The target is a LysM domain-containing protein from Bacillaceae: MKKWLLVCIAVLVGYIAYRDLTTGTLPASSEPLIAEEGISSPTYKTVKIKAGDTLLSIAEREQQGPLPVPIETLIRDFEKLNPGTKATALQIGKVYKIPTYKK

The starting binder is an antibody Fv: VH: QVQLVQSGPEVKKPGTSMKISCKASGFTFSESAIQWVRQARGQRLEWIGWINVESGETNYAQKFQERVTITRDMSTSTAYMELSSLRSEDTAVYYCAAYVRGKNYPAYWGQGTLVTVSS VL: DIQMTQSPSSLSASVGDRVTITCRASQSIFEFLNWYQQKPGRAPKLLIYAADNLESGVPSRFSGSGSGTDFTLTISSLQPEDFATYYCQQNLIFPLTFGQGTKLEIK

In silico complex, binder last:
Amino acid sequence: MKKWLLVCIAVLVGYIAYRDLTTGTLPASSEPLIAEEGISSPTYKTVKIKAGDTLLSIAEREQQGPLPVPIETLIRDFEKLNPGTKATALQIGKVYKIPTYKK
Amino acid sequence: QVQLVQSGPEVKKPGTSMKISCKASGFTFSESAIQWVRQARGQRLEWIGWINVESGETNYAQKFQERVTITRDMSTSTAYMELSSLRSEDTAVYYCAAYVRGKNYPAYWGQGTLVTVSS
Amino acid sequence: DIQMTQSPSSLSASVGDRVTITCRASQSIFEFLNWYQQKPGRAPKLLIYAADNLESGVPSRFSGSGSGTDFTLTISSLQPEDFATYYCQQNLIFPLTFGQGTKLEIK
């Protein structure tokens, strides 16, 4: 039930059938990507967990600022990036993929 | 064997400062973090803050931000917590606790230090 | 800050009873919750981490459950040495915060 992740793979699309009128007045571009978006594997950095870190504190440090997403998203993305690992079970000294986000 | 040994009880006057030590043994101090909590008589545990021993980075609860300083000395494997501008409501037992390699929770606790603030 | 509220504030029970203590967070903390036991004059002792994981050396009569905002500590068959105060604590967001405690008295 990876709704948000899986839906990303949606396909937008009808657009295209119509887009083809691109003729004479194309909005230039669209592609779209569109994707589009939203639902893809998160970008990440590989980080060794240090004593006293929380998932949020690590993510903000690697982001160099506050997260642009809710903590719920961070936890889901973390667990997606680290299959079989719970966000509550970080072990000091182990290496994990920590989600990063563009503004 | 893991141990955290805190300095002895203190009696202080209002307006002064106190500094408690927490000497660690039995684990790699440089890879640990030390947190400090306190407990007034009959009250809940209250988190004060922590320090990452390797980096020296600290985080304090906002309530204590203006009055607390947590430090460590790597050569003696000792953490310190200093609280300034003491008031009678700072009377409590103060505990240090350690986060160590392989555990992401405070696995080991010091014996506690009673600090009494009275005139 | 995340407020942690425990219920009941105190309770009395007999040896052999099943005891349940609850903890509620003011916002979702997922499973970022620890349970501690504290006996008079002593430092707290960790019982449960990450909501339902038993710490090494803790008797199996202790268990934890819950997620989100509502959590439960259960002692399946109360023993005389279980007289203590029990605290929950969230470790999702700084500052780390504790519940007000539940004092368990043995009849």

The site has two neighboring parts. The heavy chain meets the target's loops at A51, G52, L90 and I92, partly through their backbone. The light chain covers a helix bearing I71, E72 and I75, along with loop residues T54, K86, A87 and T88.

Residues are numbered sequentially along each chain, without a standard antibody scheme. Binder residues are labeled heavy-chain or light-chain, and unlabeled ones belong to the target. Every structure and effect described here is a prediction, with no binding measurements behind it. Each mutant is made from, and compared with, the best design so far, called the working design.

## Mutant 1: light-chain F32V

Light-chain F32, in CDR-L1, rests against I75, A87 and T88. With valine there, predicted binding is far weaker. The mutant cannot be placed reliably on the target, so its contacts are unknown. Valine is probably too short to span the helix and loop as the ring does.

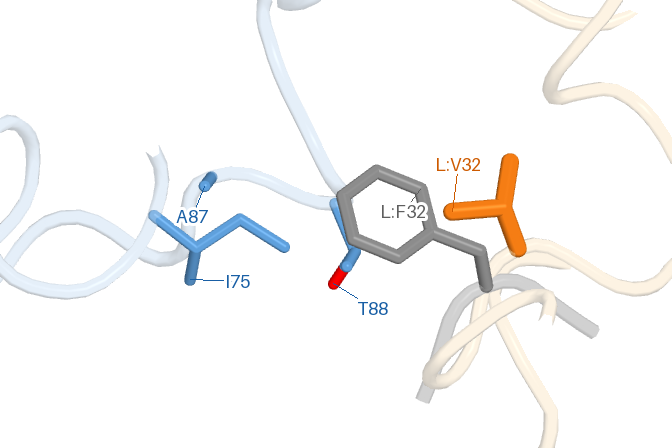
Light-chain F32V, with the old side chain in gray, the new one in orange, and target I75, A87 and T88 in blue. Each close-up shows one of several predicted models, with close polar atoms joined by dashes; the discussion ignores those that don't recur across predictions.

## Mutant 2: heavy-chain Y99M

Heavy-chain Y99, in CDR-H3, only grazes A51 and I92. The methionine mutant scores about level with the working design and is not kept. Methionine lies against G52 and heavy-chain N104 gains backbone hydrogen bonds, but the hydrogen bond to I92 and the salt bridge to K86 disappear. Gains and losses may cancel.

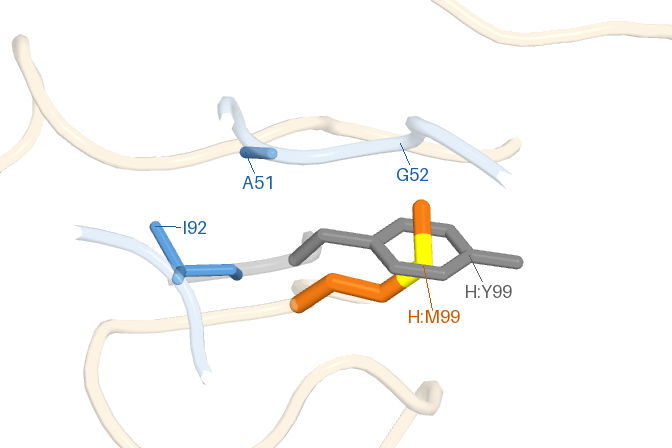
Heavy-chain Y99M beside target A51, G52 and I92.

## Mutant 3: heavy-chain S55D, light-chain E31G

Heavy-chain S55, in CDR-H2, has no lasting contact, while light-chain E31, in CDR-L1, forms a salt bridge with K86. The pair is predicted to boost binding, and this becomes the working design.

The aspartate pairs with K50. The glycine gives up the K86 bridge, while light-chain A50 settles against T88 and heavy-chain N104 engages D53 and I92. The new charge pair, a closer fit allowed by glycine, or both could be responsible.

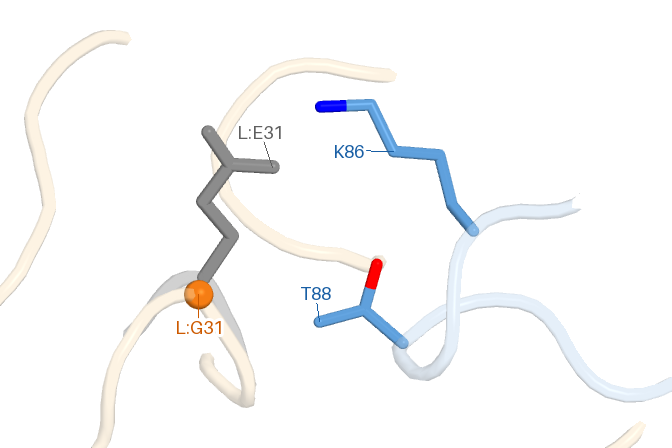
Light-chain E31G with target K86 and T88.

## Mutant 4: light-chain F30Y

Light-chain F30, in CDR-L1, lies across I71, E72 and I75. Tyrosine leaves predicted binding essentially unchanged, so phenylalanine stays. The new ring touches the same helix residues, suggesting that the hydroxyl adds little.

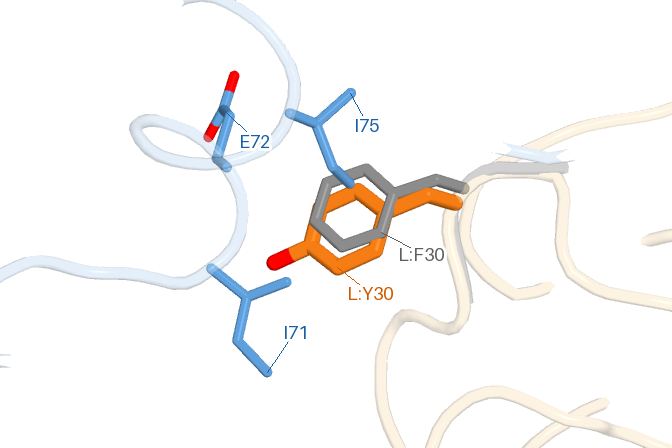
Light-chain F30Y beside target I71, E72 and I75.

## Mutant 5: heavy-chain D55V, light-chain N91V

Heavy-chain D55 pairs with K50, and light-chain N91, in CDR-L3, brushes T54. The double mutant scores below the working design and is dropped. The valines make only faint contact with those same partners. Losing the salt bridge is the likeliest cost, although the light-chain replacement may contribute.

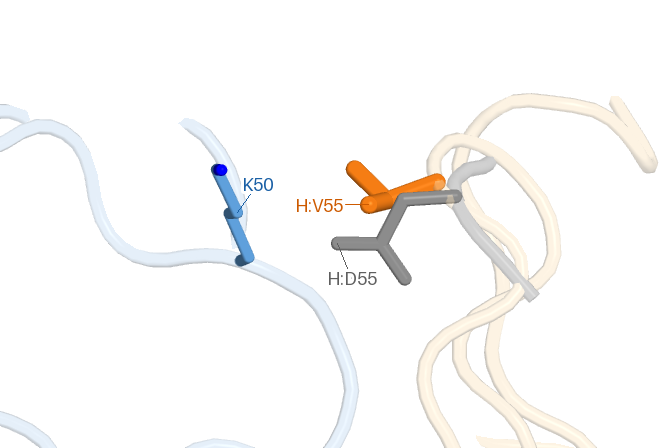
Heavy-chain D55V next to target K50.

## Mutant 6: light-chain L92P

Light-chain L92, in CDR-L3, makes a hydrophobic contact with I71. Proline is predicted to diminish binding, and leucine stays. The proline leaves I71 and merely skims T54, while light-chain F30 loses E72. Its short, backbone-constraining ring may change how the light chain sits on the helix.

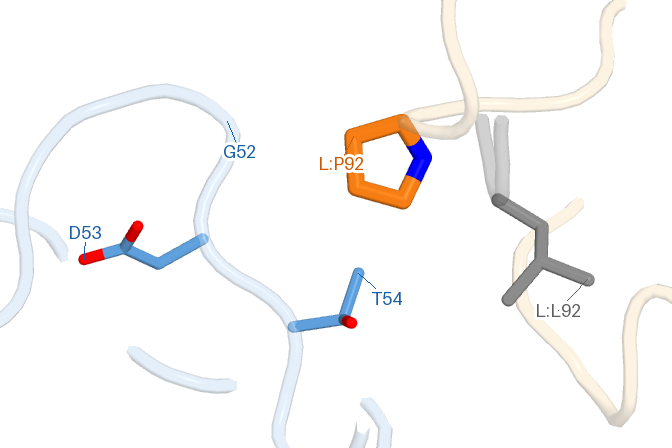
Light-chain L92P near target G52, D53 and T54, with the old binder overlaid on the new pose.

## Mutant 7: heavy-chain N52T and R101D

Heavy-chain N52, in CDR-H2, hydrogen-bonds to the backbone of A51, and heavy-chain R101, in CDR-H3, sits near the similarly charged K48. Predicted binding is weaker, so neither replacement is kept.

Threonine preserves the hydrogen bond and touches K50, while aspartate finds no steady partner. Heavy-chain N104 trades its D53 and I92 contacts for a hydrogen bond to the T88 backbone. That rearrangement may outweigh any relief from repulsion, but it cannot be assigned to either replacement alone.

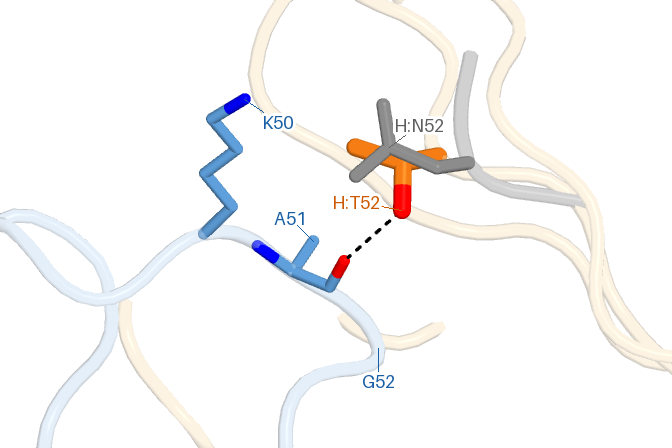
Heavy-chain N52T with target K50, A51 and G52.

## Mutant 8: heavy-chain G102R

Heavy-chain G102, in CDR-H3, forms a backbone-to-backbone hydrogen bond with I92. Arginine scores about the same and is not adopted. The bond survives, which is plausible for an interaction that uses no side-chain atoms.

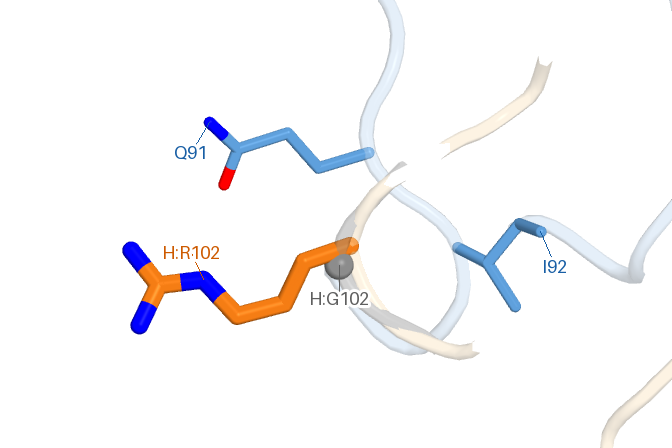
Heavy-chain G102R alongside target Q91 and I92.

## Mutant 9: light-chain F94R

Light-chain F94, in CDR-L3, leans on T54. With arginine, predicted binding is stronger, and the replacement joins the working design. Arginine hydrogen-bonds to the backbone of G52 and heavy-chain Y99 closes on the same residue, although heavy-chain G102 loses its bond to I92. A flexible side chain may suit this loop better than a rigid ring.

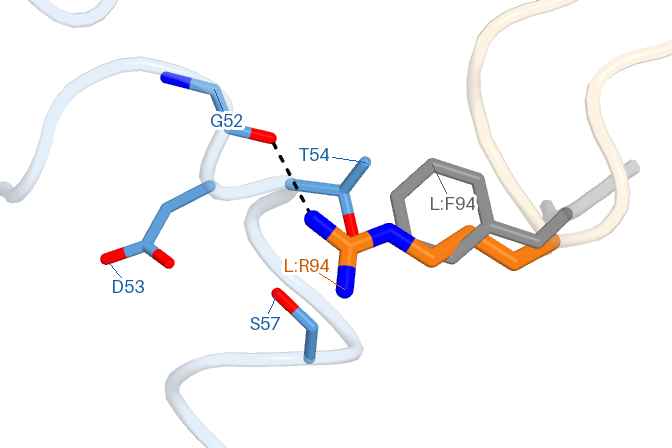
Light-chain F94R with target G52, D53, T54 and S57.

## Mutant 10: heavy-chain R101V, light-chain F30L

Heavy-chain R101 now just brushes I92, whereas light-chain F30 covers I71, E72 and I75. Together the replacements are predicted to diminish binding and are set aside. Valine is as peripheral as the arginine was, but leucine misses I71. Light-chain F32 also loses L55, and heavy-chain E57 switches from K50 to R61. Poorer hydrophobic coverage is a plausible cause, though neither replacement is tested alone.

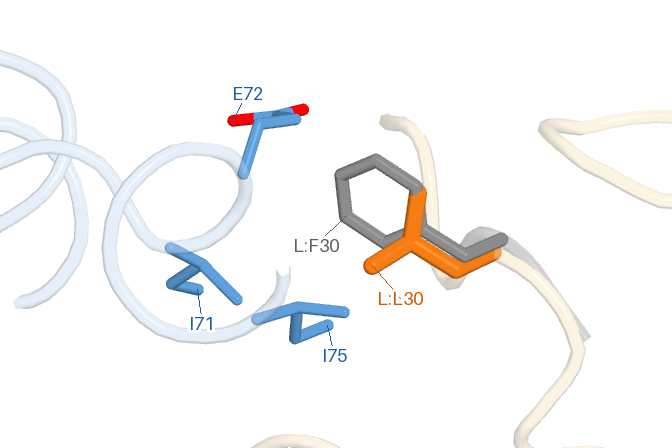
Light-chain F30L near target I71, E72 and I75, with the old binder overlaid on the new pose.

## Mutant 11: light-chain L92W

Tryptophan takes the place of the leucine that contacts I71. This mutant scores below the working design and is discarded. The large ring reaches L56 as well as I71, but light-chain F32 loses L55 and I75, and heavy-chain E57 loses K50. The added bulk seems to disturb useful contacts elsewhere.

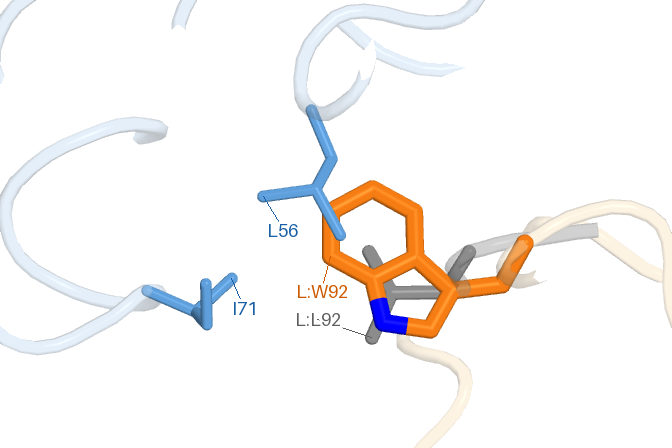
Light-chain L92W beside target L56 and I71.

## Mutant 12: light-chain R94L

Light-chain R94 donates a hydrogen bond to the G52 backbone. Leucine makes no clear difference to predicted binding, and arginine stays. The leucine has no steady contact, while heavy-chain G102 regains its bond to I92 amid other shifts. The earlier gain at this position may therefore owe more to removing phenylalanine than to arginine's hydrogen bond.

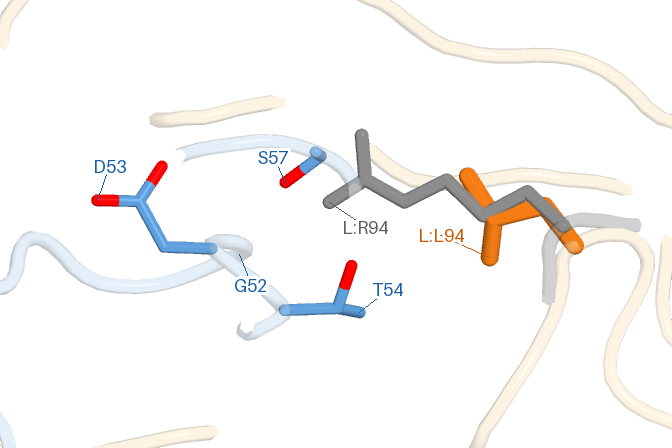
Light-chain R94L with target G52, D53, T54 and S57.

## Mutant 13: heavy-chain Y99S, light-chain F30R

Heavy-chain Y99 rests on G52, and light-chain F30 on I71, E72 and I75. Predicted binding is far weaker, so both rings stay. Serine only grazes A51 and I92. Arginine keeps I75 and forms salt bridges with E72 and E79, but abandons I71. Surface charge pairs compete with water and may not repay the packing lost at the two positions.

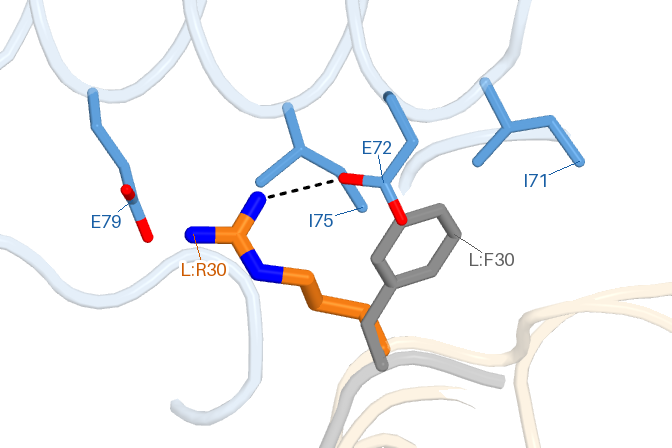
Light-chain F30R beside target I71, E72, I75 and E79.

## Mutant 14: heavy-chain K103G

Heavy-chain K103, in CDR-H3, makes only glancing contact with I92. The glycine mutant scores above the working design and takes its place. Glycine itself just skims L90, Q91 and I92, but heavy-chain G102 recovers its bond to I92, heavy-chain Y99 reaches A51, and heavy-chain E57 pairs with R61. The benefit is probably indirect, with a smaller, more flexible residue letting the loop settle.

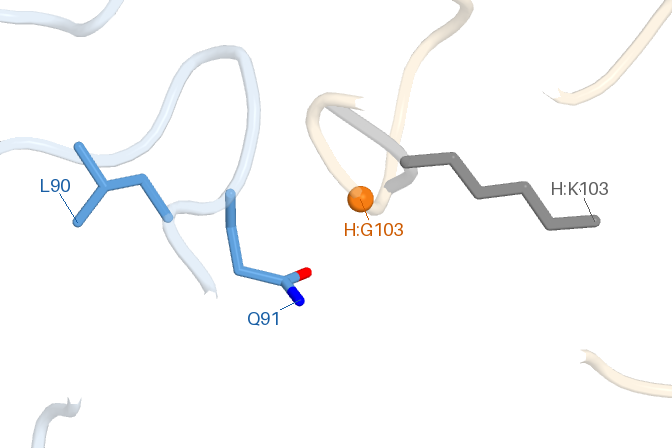
Heavy-chain K103G near target L90 and Q91.

## Mutant 15: light-chain G31E and R94F

Light-chain G31 brushes T88, and light-chain R94 bonds to the G52 backbone. Restoring both starting residues is predicted to diminish binding sharply, and the working design stands. Glutamate grazes K86 and T88 without recovering its salt bridge, and phenylalanine lies against T54 and S57. Heavy-chain W50 and Y99 lose their interactions with A51. This suggests a poorer overall fit, though each replacement's share is unknown.

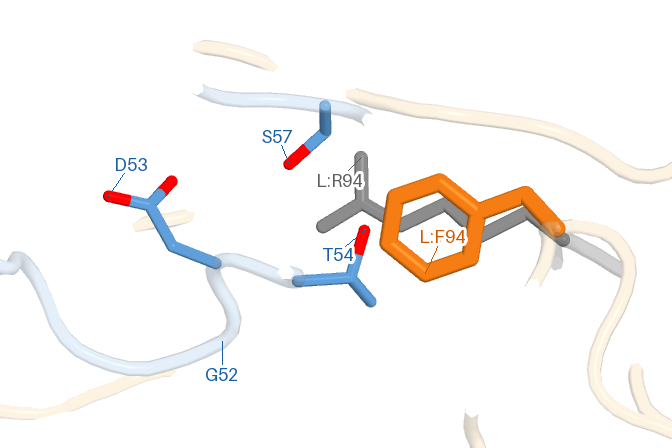
Light-chain R94F with target G52, D53, T54 and S57.

## Mutant 16: heavy-chain N52R

Heavy-chain N52 touches K50 and hydrogen-bonds to the A51 backbone. With arginine, predicted binding is weaker, so asparagine stays. Arginine keeps both contacts and adds a salt bridge to D53, but it approaches the positive R61. Heavy-chain D55 and E57 lose their bridges to K50, and heavy-chain W50 its bond to A51. The new charge pair apparently comes at the expense of a more useful network.

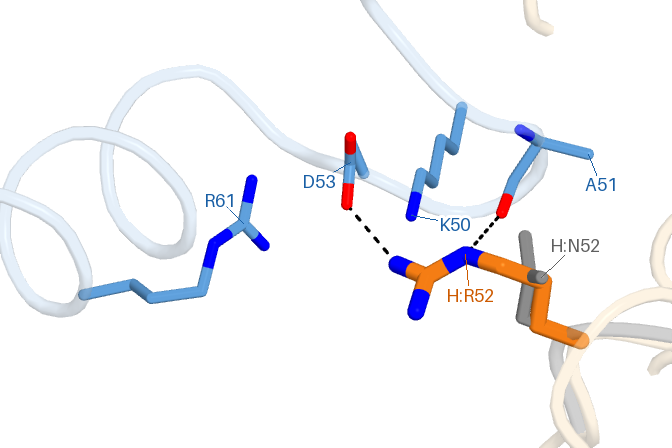
Heavy-chain N52R among target K50, A51, D53 and R61.

## The final design

The best design is mutant 14: VH: QVQLVQSGPEVKKPGTSMKISCKASGFTFSESAIQWVRQARGQRLEWIGWINVEDGETNYAQKFQERVTITRDMSTSTAYMELSSLRSEDTAVYYCAAYVRGGNYPAYWGQGTLVTVSS VL: DIQMTQSPSSLSASVGDRVTITCRASQSIFGFLNWYQQKPGRAPKLLIYAADNLESGVPSRFSGSGSGTDFTLTISSLQPEDFATYYCQQNLIRPLTFGQGTKLEIK

It carries heavy-chain S55D and K103G with light-chain E31G and F94R. Its predicted binding is far stronger than that of the starting Fv, and its interface is modeled with confidence.

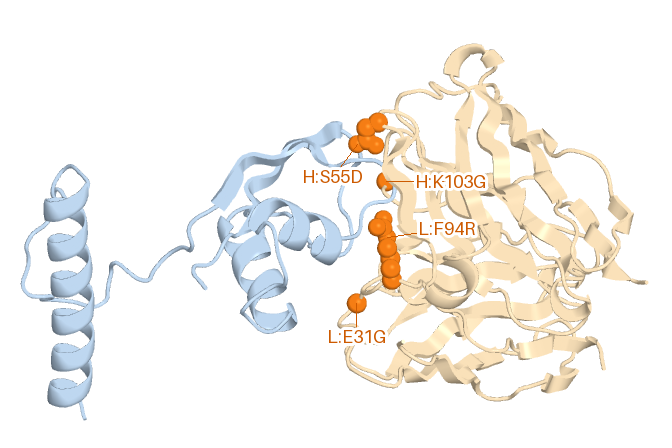
The whole final complex, with the target in pale blue, the binder in pale orange, and side chains that differ from the start as orange spheres.

## What this target wants

Over the helix at I71 and I75, the predictions favor hydrophobic coverage: phenylalanine at light-chain 32, phenylalanine or tyrosine at light-chain 30, and leucine at light-chain 92, beside light-chain I93.

Along the loop from K50 to D53, they favor backbone hydrogen bonds from heavy-chain W50, N52 and N104, with acidic residues at heavy-chain 55 and 57 facing K50 and R61. Heavy-chain A33 and Y99 supply packing, and methionine is tolerated in place of that tyrosine. Heavy-chain 102 holds I92 through its backbone, with either glycine or arginine. Several of these positions are never varied, so their roles rest on modeled contacts alone.

Nearby, the predictions favor glycine at heavy-chain 103, probably glycine at light-chain 31, and arginine or leucine over phenylalanine at light-chain 94. They disfavor giving up the aromatic rings on the helix, placing proline or tryptophan at light-chain 92, and adding salt bridges at the expense of existing packing or the network around K50.